Biochemist: A tryptophan on a strand, among valines and prolines, marks this site on a DUF35 domain-containing protein from an unclassified Rhodococcus.

The target sequence is: MTDFPTPVRSTHDSAEFFDAARQGRLLLRRCSACGTVRAPHAPVCPACHESVHSTLDADGTGTLVSWSVVHRSPLPDVTGPYVVGVVETREGPWLPLRLLCAEDTTLHAGQRVSYTSAPTGEDGEPIIAGVPIAANQH

The starting nanobody is: QVQLVESGGGLVQPRGSLRLSCAASGFSLEYFDVSWYRQAPGKEREMVSTIFAKDGSTNYSDSVKGRFTISRDNAKNTVYLHMNSLKPEDTAVYYCNAYYLLYSPWGQGTQVTVSS

Structure prediction before any mutation:
Amino acid sequence: MTDFPTPVRSTHDSAEFFDAARQGRLLLRRCSACGTVRAPHAPVCPACHESVHSTLDADGTGTLVSWSVVHRSPLPDVTGPYVVGVVETREGPWLPLRLLCAEDTTLHAGQRVSYTSAPTGEDGEPIIAGVPIAANQH
Amino acid sequence: QVQLVESGGGLVQPRGSLRLSCAASGFSLEYFDVSWYRQAPGKEREMVSTIFAKDGSTNYSDSVKGRFTISRDNAKNTVYLHMNSLKPEDTAVYYCNAYYLLYSPWGQGTQVTVSS
Repeated sequence: MTDFPTPVRSTHDSAEFFDAARQGRLLLRRCSACGTVRAPHAPVCPACHESVHSTLDADGTGTLVSWSVVHRSPLPDVTGPYVVGVVETREGPWLPLRLLCAEDTTLHAGQRVSYTSAPTGEDGEPIIAGVPIAANQH
Repeated sequence: QVQLVESGGGLVQPRGSLRLSCAASGFSLEYFDVSWYRQAPGKEREMVSTIFAKDGSTNYSDSVKGRFTISRDNAKNTVYLHMNSLKPEDTAVYYCNAYYLLYSPWGQGTQVTVSS
């Protein structure tokens, strides 16, 4: 797998997520009012609409929902092809992650995906990517 | 090619309506949470509405609740923002974001101008 070629930079809205990603942790949000777990990019709780949250790390592995091969990227200087998967976390949220696998890898729905820190460019933040787990890796 | 394109903005009278579109190509929008944001001149970008992929639930900021409706049409690979009872304070550039790769950049947006 090649490193993500374009540096990713945190913003004030995403600093907490990238701080965790540097440590290899996939940070999720937990609603302080109702306890619903949501994606780190979701500004409000989908169940009760409150914005106040705490954080938690995604545990273990996720489950692959869908994927696509991307041949062109909206990101500058990222050339294809690469694979993006939608991964269901054990905690509930669906997250879009770059999958670290060859574009011609055979994937299937329900396949396990582990989380890993992946570098981006020379001065960029690491991101969390997914590593598909082959069916015979129990 | 992976793209999200905002469209449907324009000039409208107060109490008027518009429908904004967030159209995706190169990937299926069905599996992604999609948010609409807006930014008026000199103001910070603010969340307007979100539709969640897993259960289809929706959320609205207090400033638009009851007036705007977000919806998803998977057959057209598009998310809509239906804006009713428009006010001058709704004047802004509207952006959609599907959080592609959890850090998706902002597009060009679509301008909504409510006169008077």

How do they meet?

Structural biologist: The nanobody's three CDR loops and some framework residues cover the target's largely hydrophobic strands and adjoining loops. All structures and binding effects here are computed, not measured. Numbering runs sequentially along each chain, without an antibody scheme. Each variant is built on and compared with the baseline, the best design so far.

Biochemist: What does A53N+Y100F do, in CDR2 and CDR3?

Structural biologist: Predicted binding is much weaker. In the baseline, A53 rests on the target's tryptophan, W94, and Y100 on target V84. The variant has no reliable placement. Asparagine may be too large and polar for alanine's spot, but the pair doesn't separate the two substitutions.

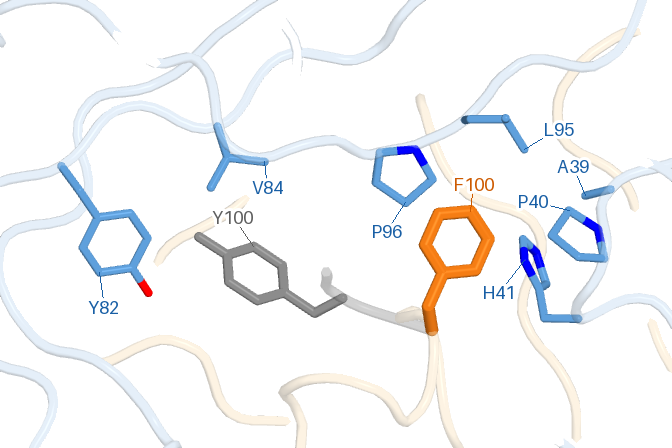
Y100F near target Y82, V84 and P96, with the old side chain gray, the new one orange and target residues blue. Dashes in these pictures mark polar contacts in a single prediction; the discussion ignores those that don't recur across predictions.

Biochemist: And Y31N+N59T, in CDR1 and CDR2?

Structural biologist: It comes out far behind in the prediction, with no dependable pose. Y31 normally covers target V65, S66, V86 and W94, while N59 meets target V44 and H49 and hydrogen-bonds to the C45 backbone. Removing an aromatic ring from that mostly nonpolar patch is plausibly costly, though threonine may contribute.

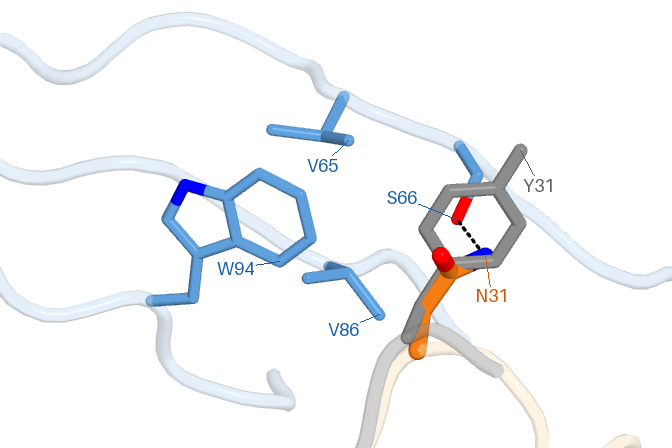
Y31N beside target V65, S66, V86 and W94.

Biochemist: What about Y99D alone, in CDR3?

Structural biologist: The predicted effect is negative. Tyrosine lies against target H41, whereas aspartate only grazes target P96. Binder Y103 gains target F17, but contacts with target V65, W94 and the C45 backbone are lost elsewhere. A short, charged side chain probably cannot replace the ring's packing.

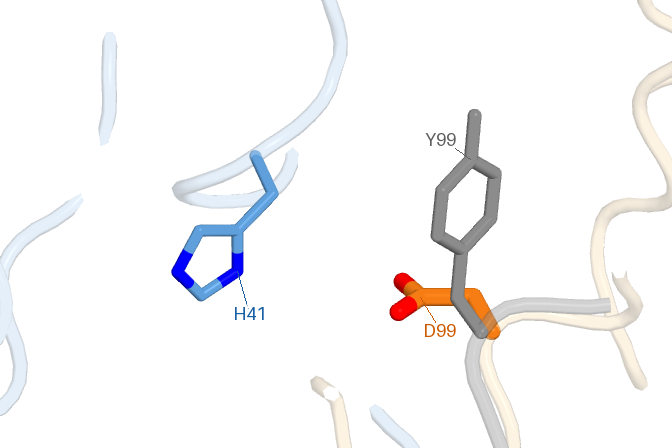
Y99D beside target H41.

Biochemist: How does F52I+L101P fare, in CDR2 and CDR3?

Structural biologist: It is predicted to bind more tightly, and both substitutions enter the baseline. I52 keeps phenylalanine's contact with target P46. Leucine at 101 touches target L75, V84 and R98; proline sits on V84, P96 and L97. The pose shifts, bringing Y100 onto target V70 and Y103 onto target P74, while L102 leaves target F17 and P96. Proline may stiffen CDR3 in a shape that suits the strands, although neither substitution is isolated.

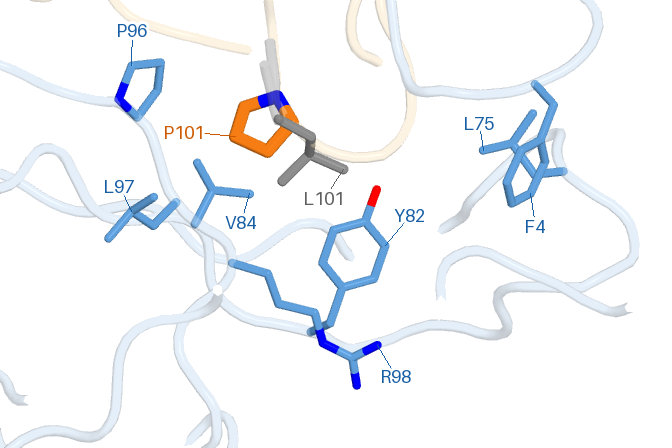
L101P among target L75, V84, P96, L97 and R98.

Biochemist: What happens with F32I+P105R, in CDR1 and CDR3?

Structural biologist: Predicted binding is about the same, so the baseline stays. F32 presses on target V86 and P96, which isoleucine only brushes. R105 just reaches target P74, where proline has no steady partner. Binder Y60 gains a backbone hydrogen bond to target H49, while Y100 and P101 lose some packing. Gains and losses may cancel.

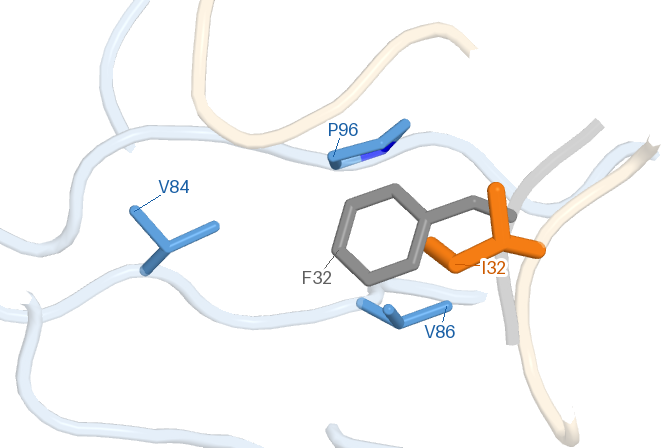
F32I beside target V84, V86 and P96.

Biochemist: And K54Y+S104E, in CDR2 and CDR3?

Structural biologist: That is predicted to be severely damaging. K54 forms a salt bridge with target E88, hydrogen-bonds to the target's G92 backbone and lies along W94. Binder S104 has no stable contact. The variant cannot be placed with confidence. Tyrosine cannot make that salt bridge, a likely cost, though the added glutamate could also matter.

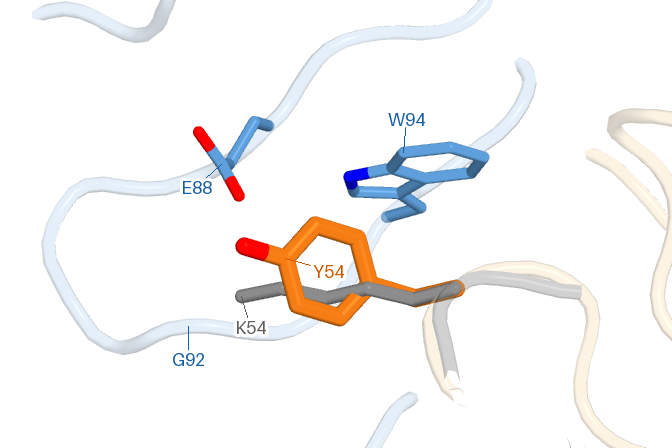
K54Y beside target E88, G92 and W94.

Biochemist: What does I52K do in CDR2?

Structural biologist: It is predicted to bind far more weakly, and no trustworthy pose emerges. Both phenylalanine and isoleucine here rest against target P46, so I infer that this spot accepts different hydrophobic shapes but poorly accommodates lysine's charge.

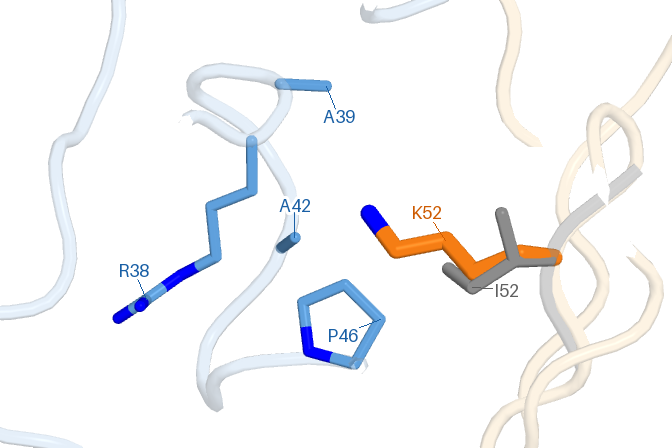
I52K near target R38, A39, A42 and P46.

Biochemist: How about F32W+S104N, in CDR1 and CDR3?

Structural biologist: It comes out behind in the prediction. W32 adds target V84 to phenylalanine's contacts with V86 and P96, and position 104 still has no steady partner. The pose shifts, taking Y100 off target V70 and V84, and Y103 off target P74. The larger ring may be displacing CDR3.

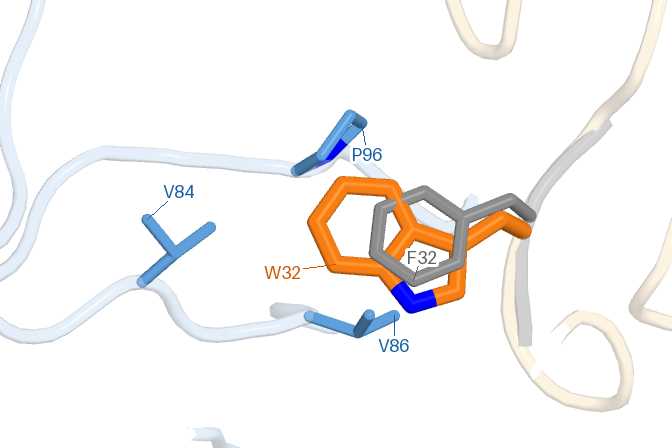
F32W beside target V84, V86 and P96.

Biochemist: And N59S alone, in CDR2?

Structural biologist: It is predicted to be tolerated, with essentially no change, and isn't carried forward. In this baseline, asparagine only skims target V44 and H49, and serine does likewise. The side chain seems to contribute little in this pose.

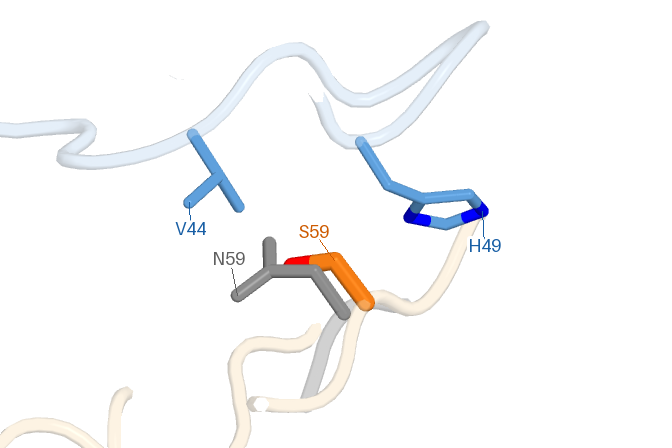
N59S beside target V44 and H49.

Biochemist: What does Y100F do by itself?

Structural biologist: Predicted binding is stronger, and F100 joins the baseline. The ring keeps its contacts with target V70 and V84, and binder V2 now also meets V70. Dropping the hydroxyl probably suits these nonpolar valines. This points to A53N as the problem in the earlier pair, although the baseline has since changed.

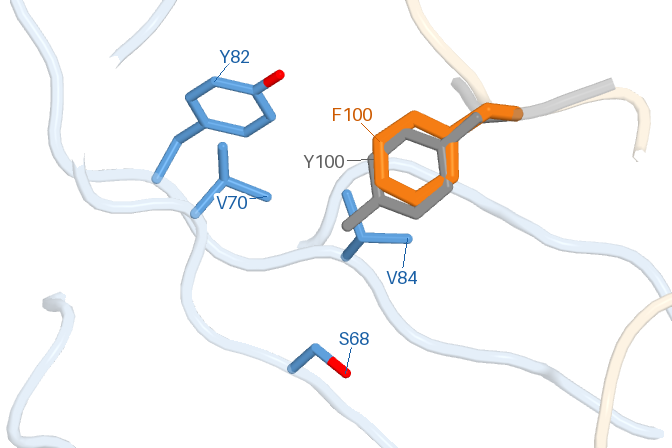
Y100F among target S68, V70, Y82 and V84.

Biochemist: What about Y31N+P101V, in CDR1 and CDR3?

Structural biologist: The predicted effect is strongly negative. The baseline has Y31 on target V65, S66 and V86, and P101 on target V84, P96 and L97; the variant finds no convincing arrangement. Both variants containing Y31N share that fate, which suggests the tyrosine matters without isolating it.

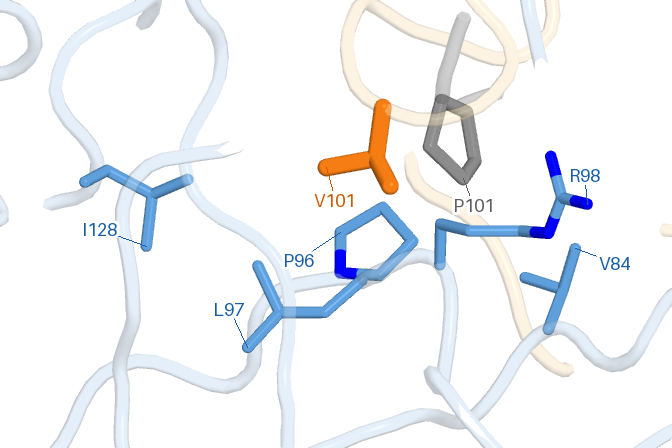
P101V near target V84, P96, L97 and R98.

Biochemist: And Y99R+L102T, both in CDR3?

Structural biologist: Predicted binding is far weaker, leaving the new contacts uncertain. In the baseline, Y99 leans on target H41, and L102 on target Y82 and R98. Exchanging a ring and a leucine for charged and smaller polar side chains probably sacrifices packing, but I can't apportion the loss.

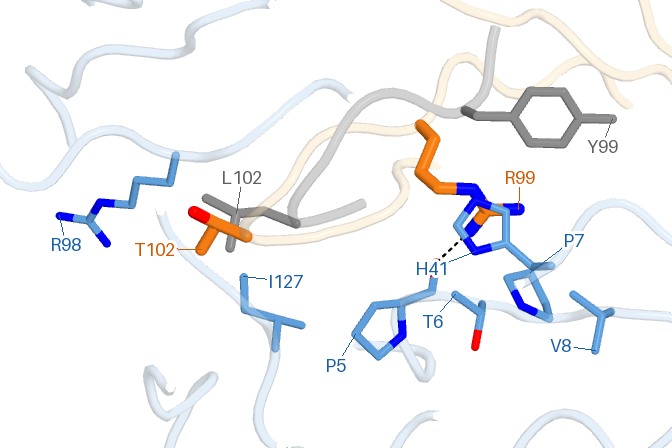
Y99R+L102T near target V8, H41, R98 and I127.

Biochemist: How does P101V+Y103W fare, in the same loop?

Structural biologist: It is predicted to bind more weakly. Valine retains proline's partners and adds target R98. Tryptophan, however, gives up tyrosine's hold on target P74 and L75 and scarcely reaches F4 and P5. Either that lost packing or a more flexible loop could explain the result.

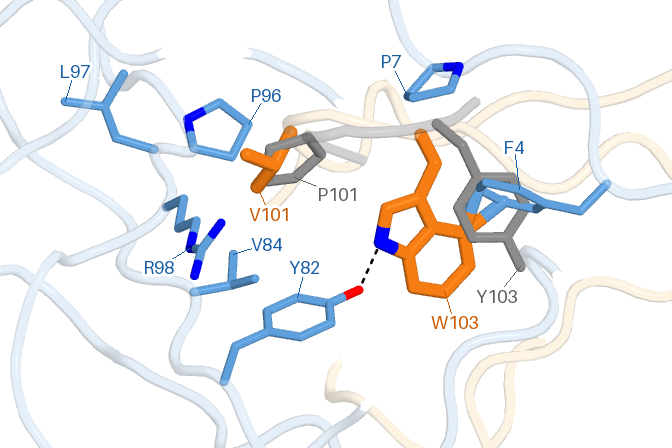
P101V+Y103W near target F4, V84, P96, L97 and R98.

Biochemist: What happens with F100P+L102Y, also in CDR3?

Structural biologist: The prediction puts it far behind. Position 100 moves from target V70 and V84 to P96, and position 102 from target Y82 and R98 to V8. As the pose shifts, binder P101 loses target V84, P96 and L97. Consecutive prolines, the bulkier tyrosine or both may pull the loop out of register.

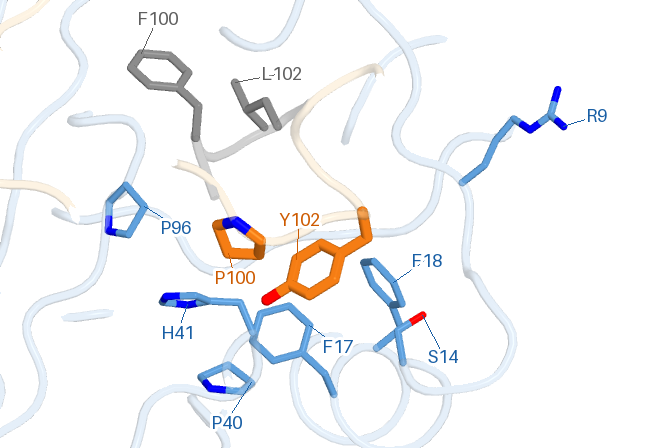
F100P+L102Y near target R9, F17, H41 and P96.

Biochemist: And L102V+Y103F?

Structural biologist: Its predicted effect is negative. Valine touches target L75 in place of leucine's Y82 and R98, while F103 keeps target P74 but loses L75. Both substitutions are conservative, yet the shorter, beta-branched valine may lack the reach needed here. The missing hydroxyl could also play a part.

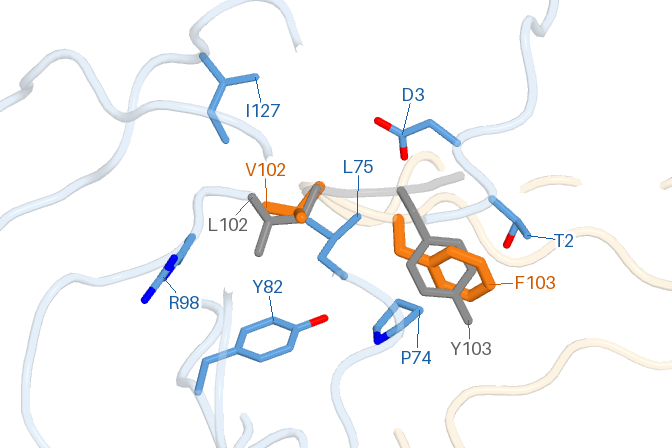
L102V+Y103F near target P74, L75, Y82 and R98.

Biochemist: What does Y103A+S104R do in CDR3?

Structural biologist: It comes out ahead in the prediction and becomes the baseline. Alanine only brushes target P74 and L75, where tyrosine sits firmly, but arginine lies against target F4 and P74, where serine has no lasting contact. Backbone hydrogen bonds appear from binder P101 to target Y82 and from binder L102 to target S73. Alanine may let the loop settle closer while arginine's long side chain takes over the packing; their separate contributions are unknown.

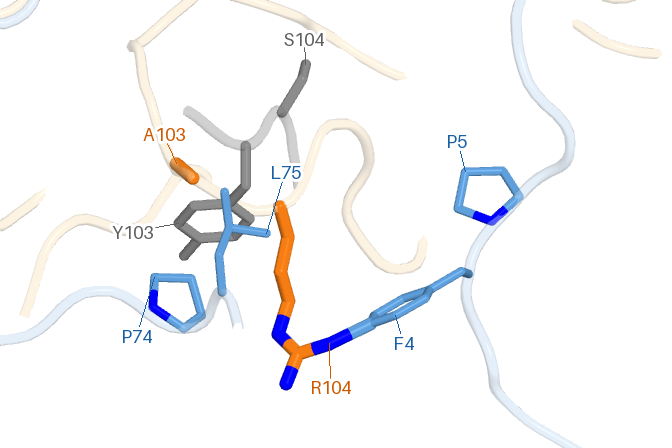
Y103A+S104R beside target F4, P5, P74 and L75.

Biochemist: Which design is best overall?

Structural biologist: That one, carrying F52I+Y100F+L101P+Y103A+S104R. Its predicted binding is much stronger than the starting nanobody's, and its interface is modelled with confidence.

Its sequence is: QVQLVESGGGLVQPRGSLRLSCAASGFSLEYFDVSWYRQAPGKEREMVSTIIAKDGSTNYSDSVKGRFTISRDNAKNTVYLHMNSLKPEDTAVYYCNAYFPLARPWGQGTQVTVSS

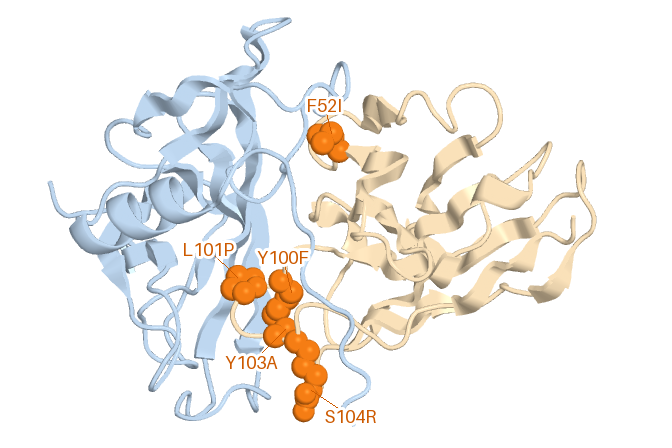
The final complex, with the target pale blue, the binder pale orange and side chains that differ from the start as orange spheres.

Biochemist: So what does this target want from a binder?

Structural biologist: The predictions favor a hydrophobic CDR3 fitted closely to the strands: F100 on target V70 and V84, P101 on target V84, P96 and L97, and L102 reaching target V78, Y82, R98 and T120. The loop's backbone hydrogen-bonds to target S73 and Y82, with a small residue at 103 paired with arginine at 104.

Around that core, they favor aromatic Y31 and F32 over target V86, a nonpolar residue at 52 against target P46, small A53 on target W94, and positively charged K54 facing target E88. Target H41 receives packing from Y99 and a hydrogen bond from binder D33, which no variant tests. Binder position 59 appears more forgiving.

They argue against lysine at 52 and aspartate at 99. Less certainly, since the evidence comes from pairs, they also disfavor removing Y31 or K54, enlarging F32 or A53, putting proline at 100, or replacing L102 with something shorter or bulkier.